Side-chain substitutions in a minibinder against a Clostridium dUTPase family protein

A loop glutamate, met by the binder at both its charged side chain and its backbone, was the most distinctive residue of the site. The target was a dUTPase family protein from Clostridium, and the binder was a helical minibinder of 86 residues. All structures and changes in binding were computed, and none was measured experimentally.

Target sequence: MFVNDLFKEQKEFDEKLRINPELTEYKIKARKNLELHVKLSDLANATQCFAYTEDVLPSINDTTIFSKYLDCLRQVLSIGITNHYDNLAELFAQPTEDCLSDQFLNLYIDINDLIISRSEDHFKTLFEDLLTLGSTLGFSEDKIKGGLEKTFN

Starting binder: NNLTQEERDAKIEQVIAIREEIKGYKAEFLATGATEGEEYAKAYAAYAAKRDPLRAQVEALREELGGMTWYQIEQAYFRIQVAKNQ

The two are predicted to dock like this:
Amino acid sequence: MFVNDLFKEQKEFDEKLRINPELTEYKIKARKNLELHVKLSDLANATQCFAYTEDVLPSINDTTIFSKYLDCLRQVLSIGITNHYDNLAELFAQPTEDCLSDQFLNLYIDINDLIISRSEDHFKTLFEDLLTLGSTLGFSEDKIKGGLEKTFN
Amino acid sequence: NNLTQEERDAKIEQVIAIREEIKGYKAEFLATGATEGEEYAKAYAAYAAKRDPLRAQVEALREELGGMTWYQIEQAYFRIQVAKNQ
């Protein structure tokens, strides 16, 4: 997936945000990281990927899942801009045999790795693992780009 | 897609079984302890040689299922297992 235009559109969107002037840049970055954890948890809840009892059958609205997935993508784009990782041109969903719940557990690790040890490699890993999750959920590149375009306008 | 429910369930179970087999080969690769250089490249190539035909078989099965996503396959597999425990 080409992501350079997505960063450009997210940057234009972020520039319109009315930020609390009392927050330092450090505090804004910390809140963006915390909000990504929250958005990922909202997506996990929408999928019910943690269900493990015999009496629970997952039956979930795909529209809600897609909306929560786009929320995660926008947050990752915004984090990338704030940390100056917005020079990445193309990122890839990778083939995986990991189940949905294991992919979510790995994404939480990826977020914390980025928080503890900021690097472009950790950011790229987070973003590509999120794209892999989108492929697992059945979202095409065209569907994702179309959905993001609606949210930027 | 004109599969019966029984035929569909069998293919879903087969997809999951093949994916578990691939995970087994990945675990064997990781257990070699190879991390760099020629030792890593050899161990990874052996793993890829077992994995790649199985991934192709899984993709063929997904096509027969009408292009089910992994999320849809996981949900269907869960429902199949619950029905067996009734």
């Amino acid at each position: 997936m080409f992501v350079n235009d997505l960063f450009k559109e997210q940057k234009e969107f972020d520039e319109k945000l009315r930020i609390n002037p009392e927050l330092t840049e450090y505090k804004i970055k910390a809140r963006k990281n915390l909000e990504l954890h929250v958005k990922l948890s909202d997506l996990a809840n929408a999928t019910q990927c943690f269900a493990y009892t015999e009496d629970v059958l997952p039956s979930i609205n795909d529209t809600t899942i897609f909306s929560k997935y786009l929320d995660c993508l926008r947050q990752v784009l915004s984090i990338g801009i704030t940390n100056h990782y917005d020079n990445l041109a193309e990122l890839f969903a990778q083939p995986t045999e990991d189940c949905l719940s294991d992919q979510f557990l790995n994404l939480y690790i990826d977020i914390n790795d980025l928080i503890i040890s900021r690097s472009e490699d950790h950011f790229k890993t987070l973003f590509e693992d999120l794209l892999t999750l989108g492929s697992t959920l059945g979202f095409s590149e065209d569907k994702i780009k179309g959905g993001l375009e609606k949210t930027f306008n | 897609n004109n599969l019966t429910q029984e035929e569909r369930d069998a293919k879903i179970e087969q997809v999951i079984a093949i994916r578990e087999e691939i995970k087994g080969y990945k675990a064997e690769f990781l257990a070699t302890g190879a991390t760099e250089g020629e030792e890593y490249a050899k161990a990874y190539a052996a793993y890829a040689a077992k994995r790649d035909p199985l991934r192709a078989q899984v993709e063929a099965l997904r096509e027969e299922l009408g292009g089910m996503t992994w999320y849809q396959i996981e949900q269907a597999y869960f429902r199949i297992q619950v029905a067996k425990n009734q």

In the starting model, binder helices 1 and 2 surrounded this glutamate, Glu97, while helix 3 lay against target Pro58, Leu100 and Leu137. Each mutant was made from and compared with the reference, meaning the best binder up to that point.

(1) Ile22Tyr with Arg79Tyr was predicted to diminish binding greatly. Binder Ile22 had rested against target Glu97, while Arg79 only grazed target Leu57 and Pro58. The mutant could not be placed reliably, so crowding of the glutamate by the larger ring was only one possible cause.

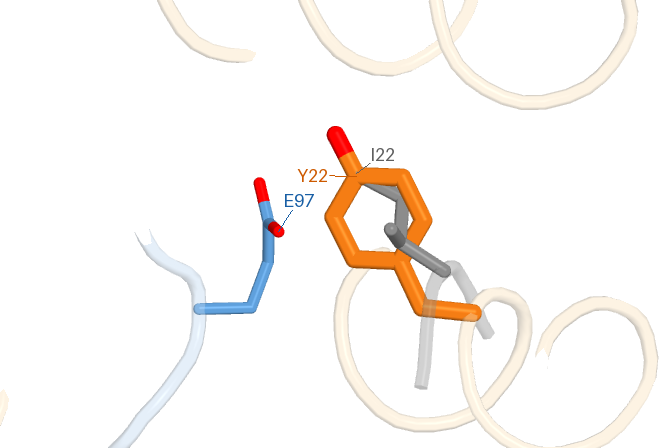
Ile22Tyr is overlaid on the reference pose beside target Glu97, with the old side chain gray, the new one orange and the target blue. Here and below, any dashes link polar atoms that lie close in one sampled model; the description keeps to bonds found in a majority of the models.

(2) Ile22Thr with Arg79Tyr also sharply diminished predicted binding and left the binding mode uncertain. Threonine is smaller and more polar than isoleucine, so bulk at position 22 could not explain both results. Either the missing isoleucine or the shared Tyr79 might have been responsible.

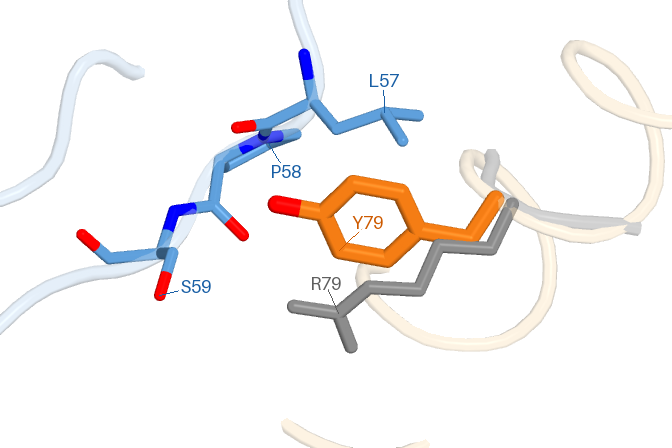
Arg79Tyr is overlaid on the reference pose near target Leu57, Pro58 and Ser59.

(3) Lys23Ala was predicted to diminish binding. The lysine had lain along target Glu97 and hydrogen-bonded to its backbone, whereas alanine, probably too short to reach, made no lasting contact. Binder Arg19 gained contact with target Cys99 but lost its bond to the backbone of target Thr96.

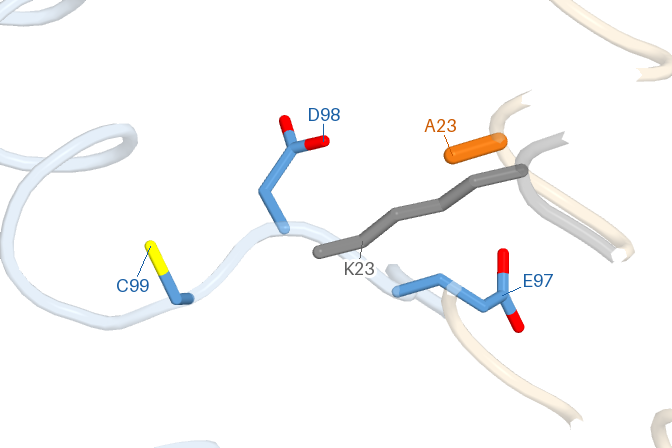
Lys23Ala is shown with target Glu97, Asp98 and Cys99.

(4) For Glu74Phe, computed binding diminished steeply. The binder glutamate had touched target Cys99 and Leu100 and accepted a hydrogen bond from the latter's backbone. A phenyl ring cannot supply that bond, a plausible cause, although no dependable model of the complex emerged.

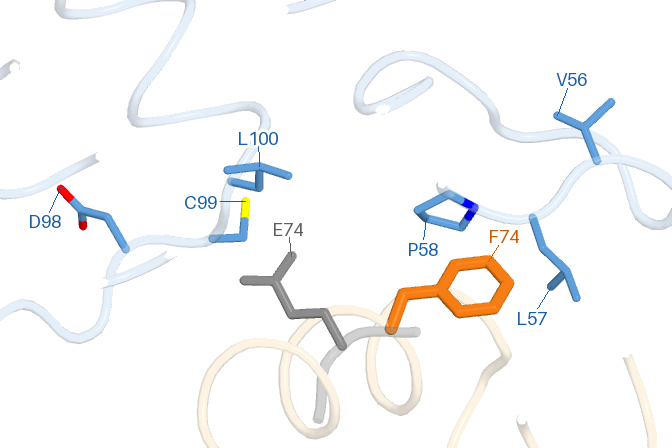
Glu74Phe is shown with target Pro58, Cys99 and Leu100.

(5) Combining Lys23Ala and Arg79Ala diminished predicted binding. Neither alanine stayed in contact with the target. Binder Arg19 changed partners as in mutant 3, and binder Tyr71 lost its bond to the backbone of target Thr47. The resemblance to Lys23Ala alone suggested that shortening Arg79 added little harm.

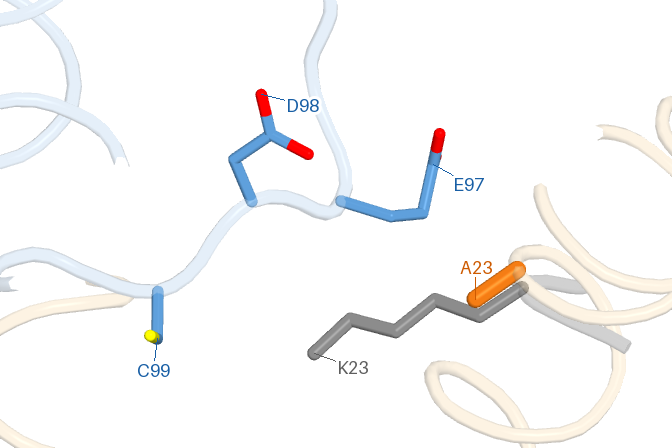
Lys23Ala in the double mutant appears beside target Glu97, Asp98 and Cys99.

(6) Thr69Tyr was predicted to diminish binding severely. In the binder loop before helix 3, threonine had sat against target Leu137 and Gly138. So close an approach may have left no room for a ring, but the mutant's placement was too uncertain to tell.

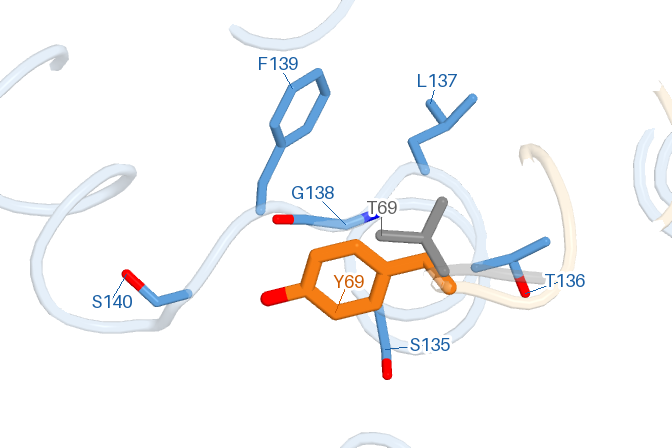
Thr69Tyr is overlaid on the reference pose near target Thr136, Leu137 and Gly138.

(7) With Ile22Arg and Tyr71Phe, predicted binding was greatly diminished. Binder Tyr71 had nestled among target Ile65, Leu100 and Leu137 and hydrogen-bonded to the backbone of target Thr47. Phenylalanine removed its hydroxyl, while arginine replaced a compact hydrophobic neighbour of target Glu97. No trustworthy complex resulted, and the two effects could not be separated.

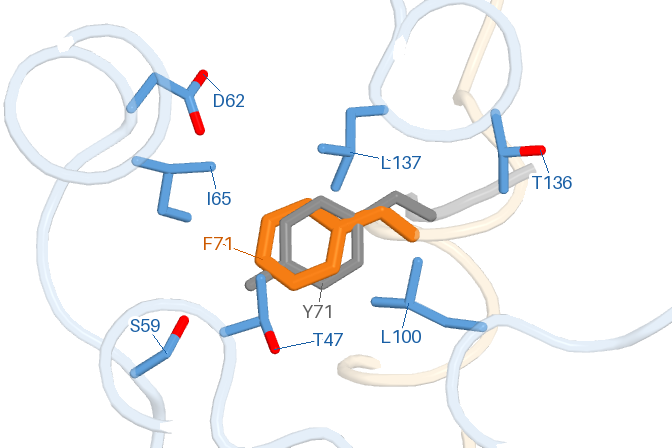
Tyr71Phe is shown among target Thr47, Ile65, Leu100 and Leu137.

(8) Lys23Leu with Gln75Val was predicted to boost binding greatly, and this mutant became the reference. Leu23 kept the contact with target Glu97 without the hydrogen bond, suggesting that alanine had chiefly lacked reach. Where Gln75 had only brushed target Pro58, Val75 fitted against both it and target Ile60, and binder Phe78 gained contact with target Tyr52. Better hydrophobic packing was a likely explanation, although neither substitution was tested alone.

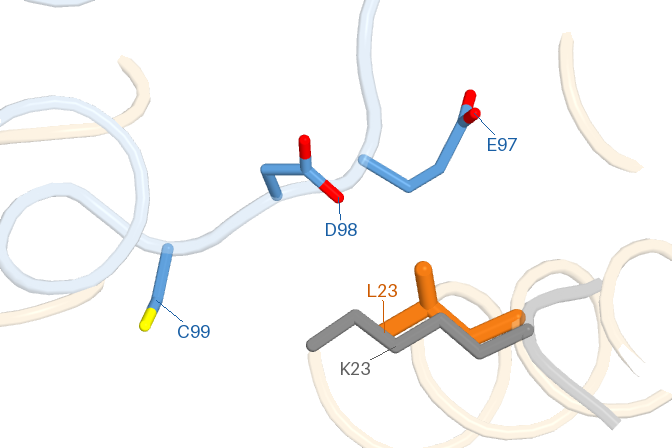
Lys23Leu is shown with target Glu97, Asp98 and Cys99.

(9) Arg55Pro and Arg79Asp together diminished computed binding sharply, leaving no credible arrangement of the chains. In the reference, binder Arg55 touched target Pro95 and formed a salt bridge with target Glu97, while Arg79 hydrogen-bonded to the backbone of target Pro58. Neither replacement could reproduce these polar interactions, and proline may also have distorted helix 2.

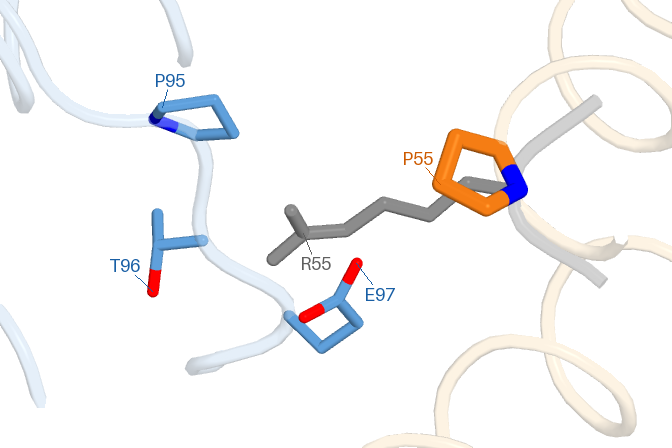
Arg55Pro is overlaid on the reference pose near target Pro95, Thr96 and Glu97.

(10) Phe78Tyr with Arg79Ala boosted predicted binding, and both were carried forward. Tyr78 retained the ring's contacts with target Ala51, Tyr52 and Pro58, added target Leu57, and hydrogen-bonded to the backbone of target Tyr52 and Thr53. Ala79 gave up the bond to target Pro58, and binder Asn85 lost its bond to target Glu54. The new hydroxyl plausibly outweighed these losses, though its effect was not isolated.

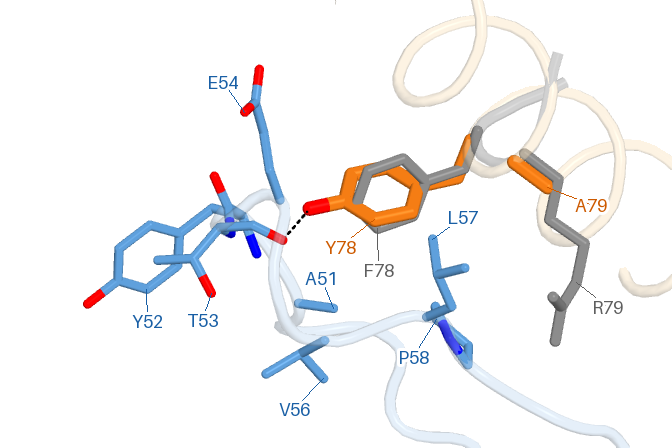
Phe78Tyr and Arg79Ala are shown with target Ala51, Tyr52, Thr53, Leu57 and Pro58.

(11) Tyr71Trp left predicted binding essentially unchanged, so tyrosine was retained. Tryptophan kept the main-chain bond to target Thr136 and the packing against target Thr47, Leu100 and Leu137. It lost the hydrogen bond to Thr47 and contact with target Ile60 and Ile65, but reached target Cys49 and Pro58, perhaps in compensation.

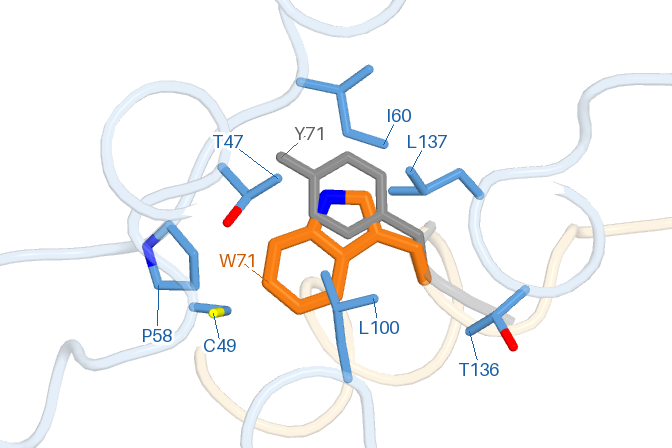
Tyr71Trp is shown among target Thr47, Cys49, Pro58, Leu100 and Leu137.

(12) Ile22Lys with Glu74Leu was predicted to diminish binding heavily, and its position on the target was unresolved. Leucine, like phenylalanine earlier, could not accept the backbone hydrogen bond from target Leu100. Lysine also replaced the branched side chain against target Glu97, so either substitution could have contributed.

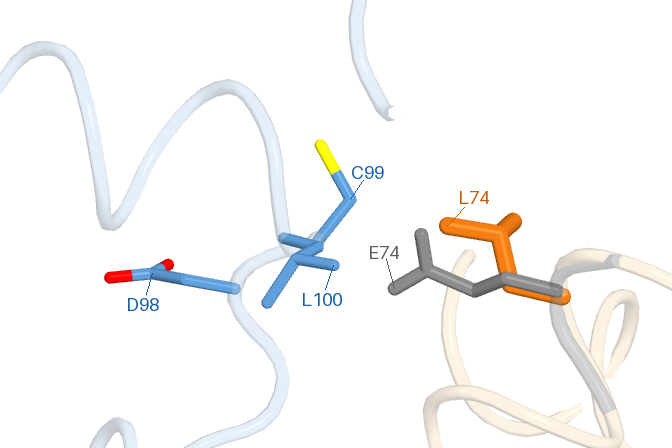
Glu74Leu is overlaid on the reference pose near target Asp98, Cys99 and Leu100.

(13) Trp70Leu was predicted to boost binding and entered the reference. Tryptophan had leaned on target Thr136 and hydrogen-bonded to the backbone of target Asp98, whereas leucine scarcely reached Thr136. The contacts did not explain the gain.

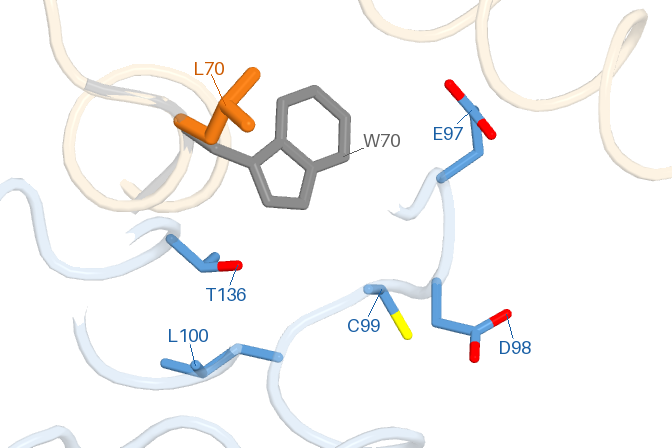
Trp70Leu is shown with target Asp98, Leu100 and Thr136.

(14) Pairing Arg55Gln with Tyr78Leu greatly diminished predicted binding and gave no reliable complex. Neutral glutamine could not form the salt bridge with target Glu97, and leucine lacked the ring and hydroxyl that had engaged the loop around target Tyr52. Either loss, or both, may have mattered.

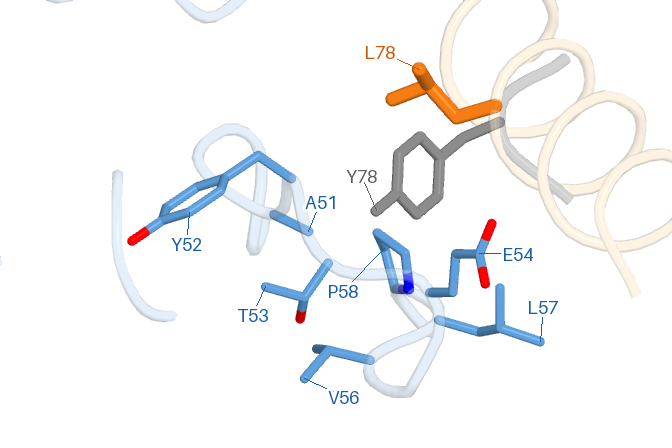
Tyr78Leu is overlaid on the reference pose near target Tyr52, Thr53, Leu57 and Pro58.

(15) Arg19Tyr diminished computed binding. Tyrosine still lay against target Glu97 but did not reproduce the arginine's hydrogen bond to the backbone of target Thr96. This suggested that the position benefited from a long, flexible donor.

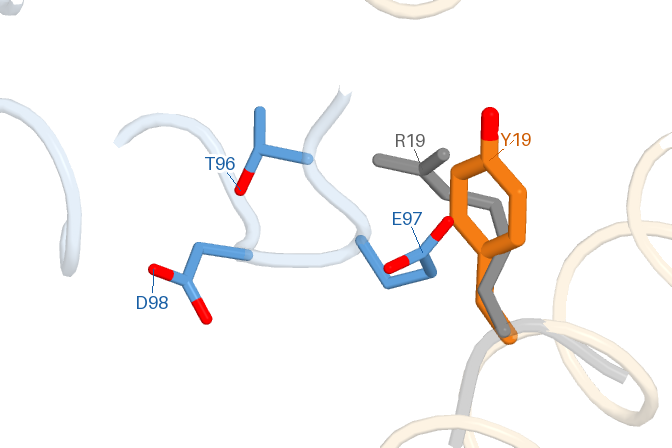
Arg19Tyr is shown with target Thr96, Glu97 and Asp98.

(16) For Leu23Tyr with Tyr78Met, the prediction was diminished binding. Tyr23 only skimmed target Glu97 and Asp98, while Met78 kept contact with target Ala51 and Pro58 but lost the backbone hydrogen bonds. Binder Val82 also parted from target Leu57. New bonds from binder Arg55 to the target Pro95 backbone and from binder Asn85 to target Glu54 apparently did not compensate.

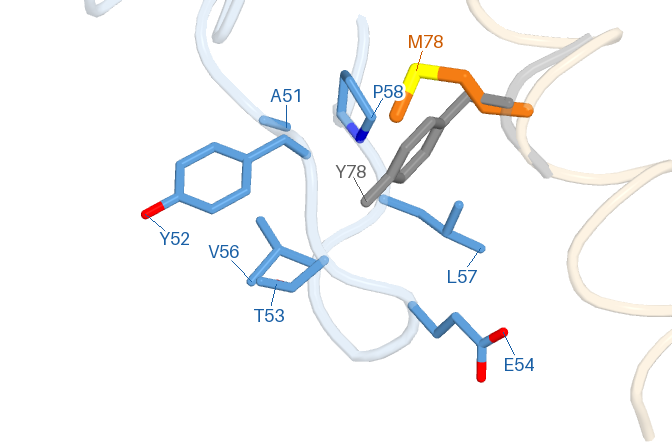
Tyr78Met is shown with target Ala51, Tyr52, Thr53, Leu57 and Pro58.

(17) Thr69Ser made no appreciable difference to predicted binding and was not adopted. Threonine had pressed against target Leu137 and Gly138, whereas serine touched these and target Thr136 only lightly. Taken with Thr69Tyr, this implied that small size mattered more than close packing.

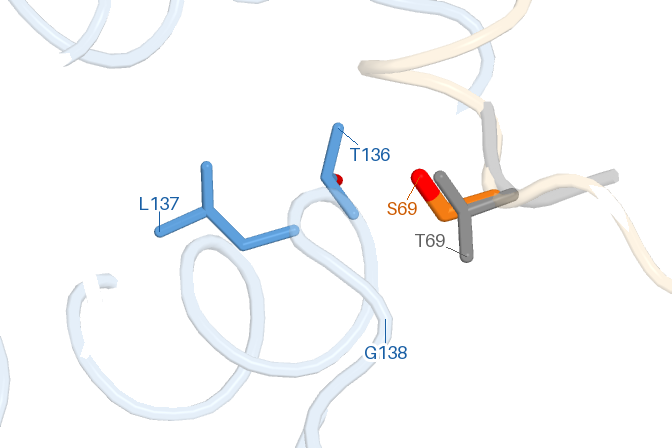
Thr69Ser is shown with target Thr136, Leu137 and Gly138.

The best design was mutant 13, which carried Lys23Leu, Trp70Leu, Gln75Val, Phe78Tyr and Arg79Ala. Its interface was modelled with confidence, and its predicted binding was far better than that of the starting binder.

Final binder: NNLTQEERDAKIEQVIAIREEILGYKAEFLATGATEGEEYAKAYAAYAAKRDPLRAQVEALREELGGMTLYQIEVAYYAIQVAKNQ

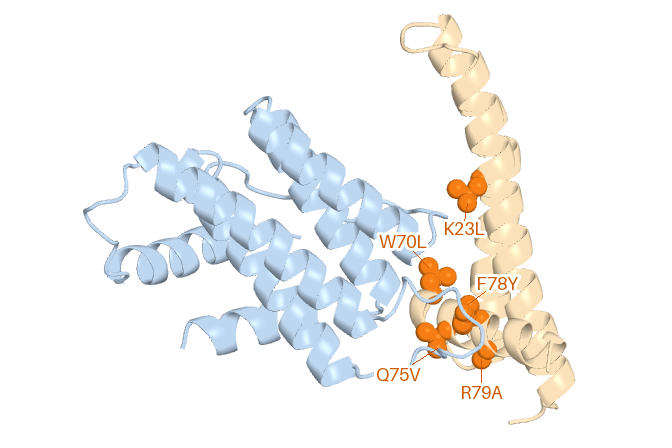
The final complex shows the target in pale blue, the binder in pale orange and the substituted side chains as orange spheres.

Around target Glu97, the predictions favored a binder with Arg55 for the salt bridge, Arg19 for the neighbouring backbone, and aliphatic Ile22 and Leu23 for packing. On binder helix 3, they favored tyrosine or tryptophan at 71 against target Leu100 and Leu137, glutamate at 74 for the Leu100 backbone, valine at 75 against target Pro58 and Ile60, and tyrosine at 78 for the backbone of target Tyr52 and Thr53. Threonine or serine suited binder position 69, leucine was preferred to tryptophan at 70, and alanine sufficed at 79.

The predictions disfavored alanine at binder position 23, tyrosine at 19 or 69, and nonpolar side chains at 74. They also argued against replacing Ile22, Arg55 or Tyr78, although the evidence at these positions, as at 75 and 79, came only from paired substitutions.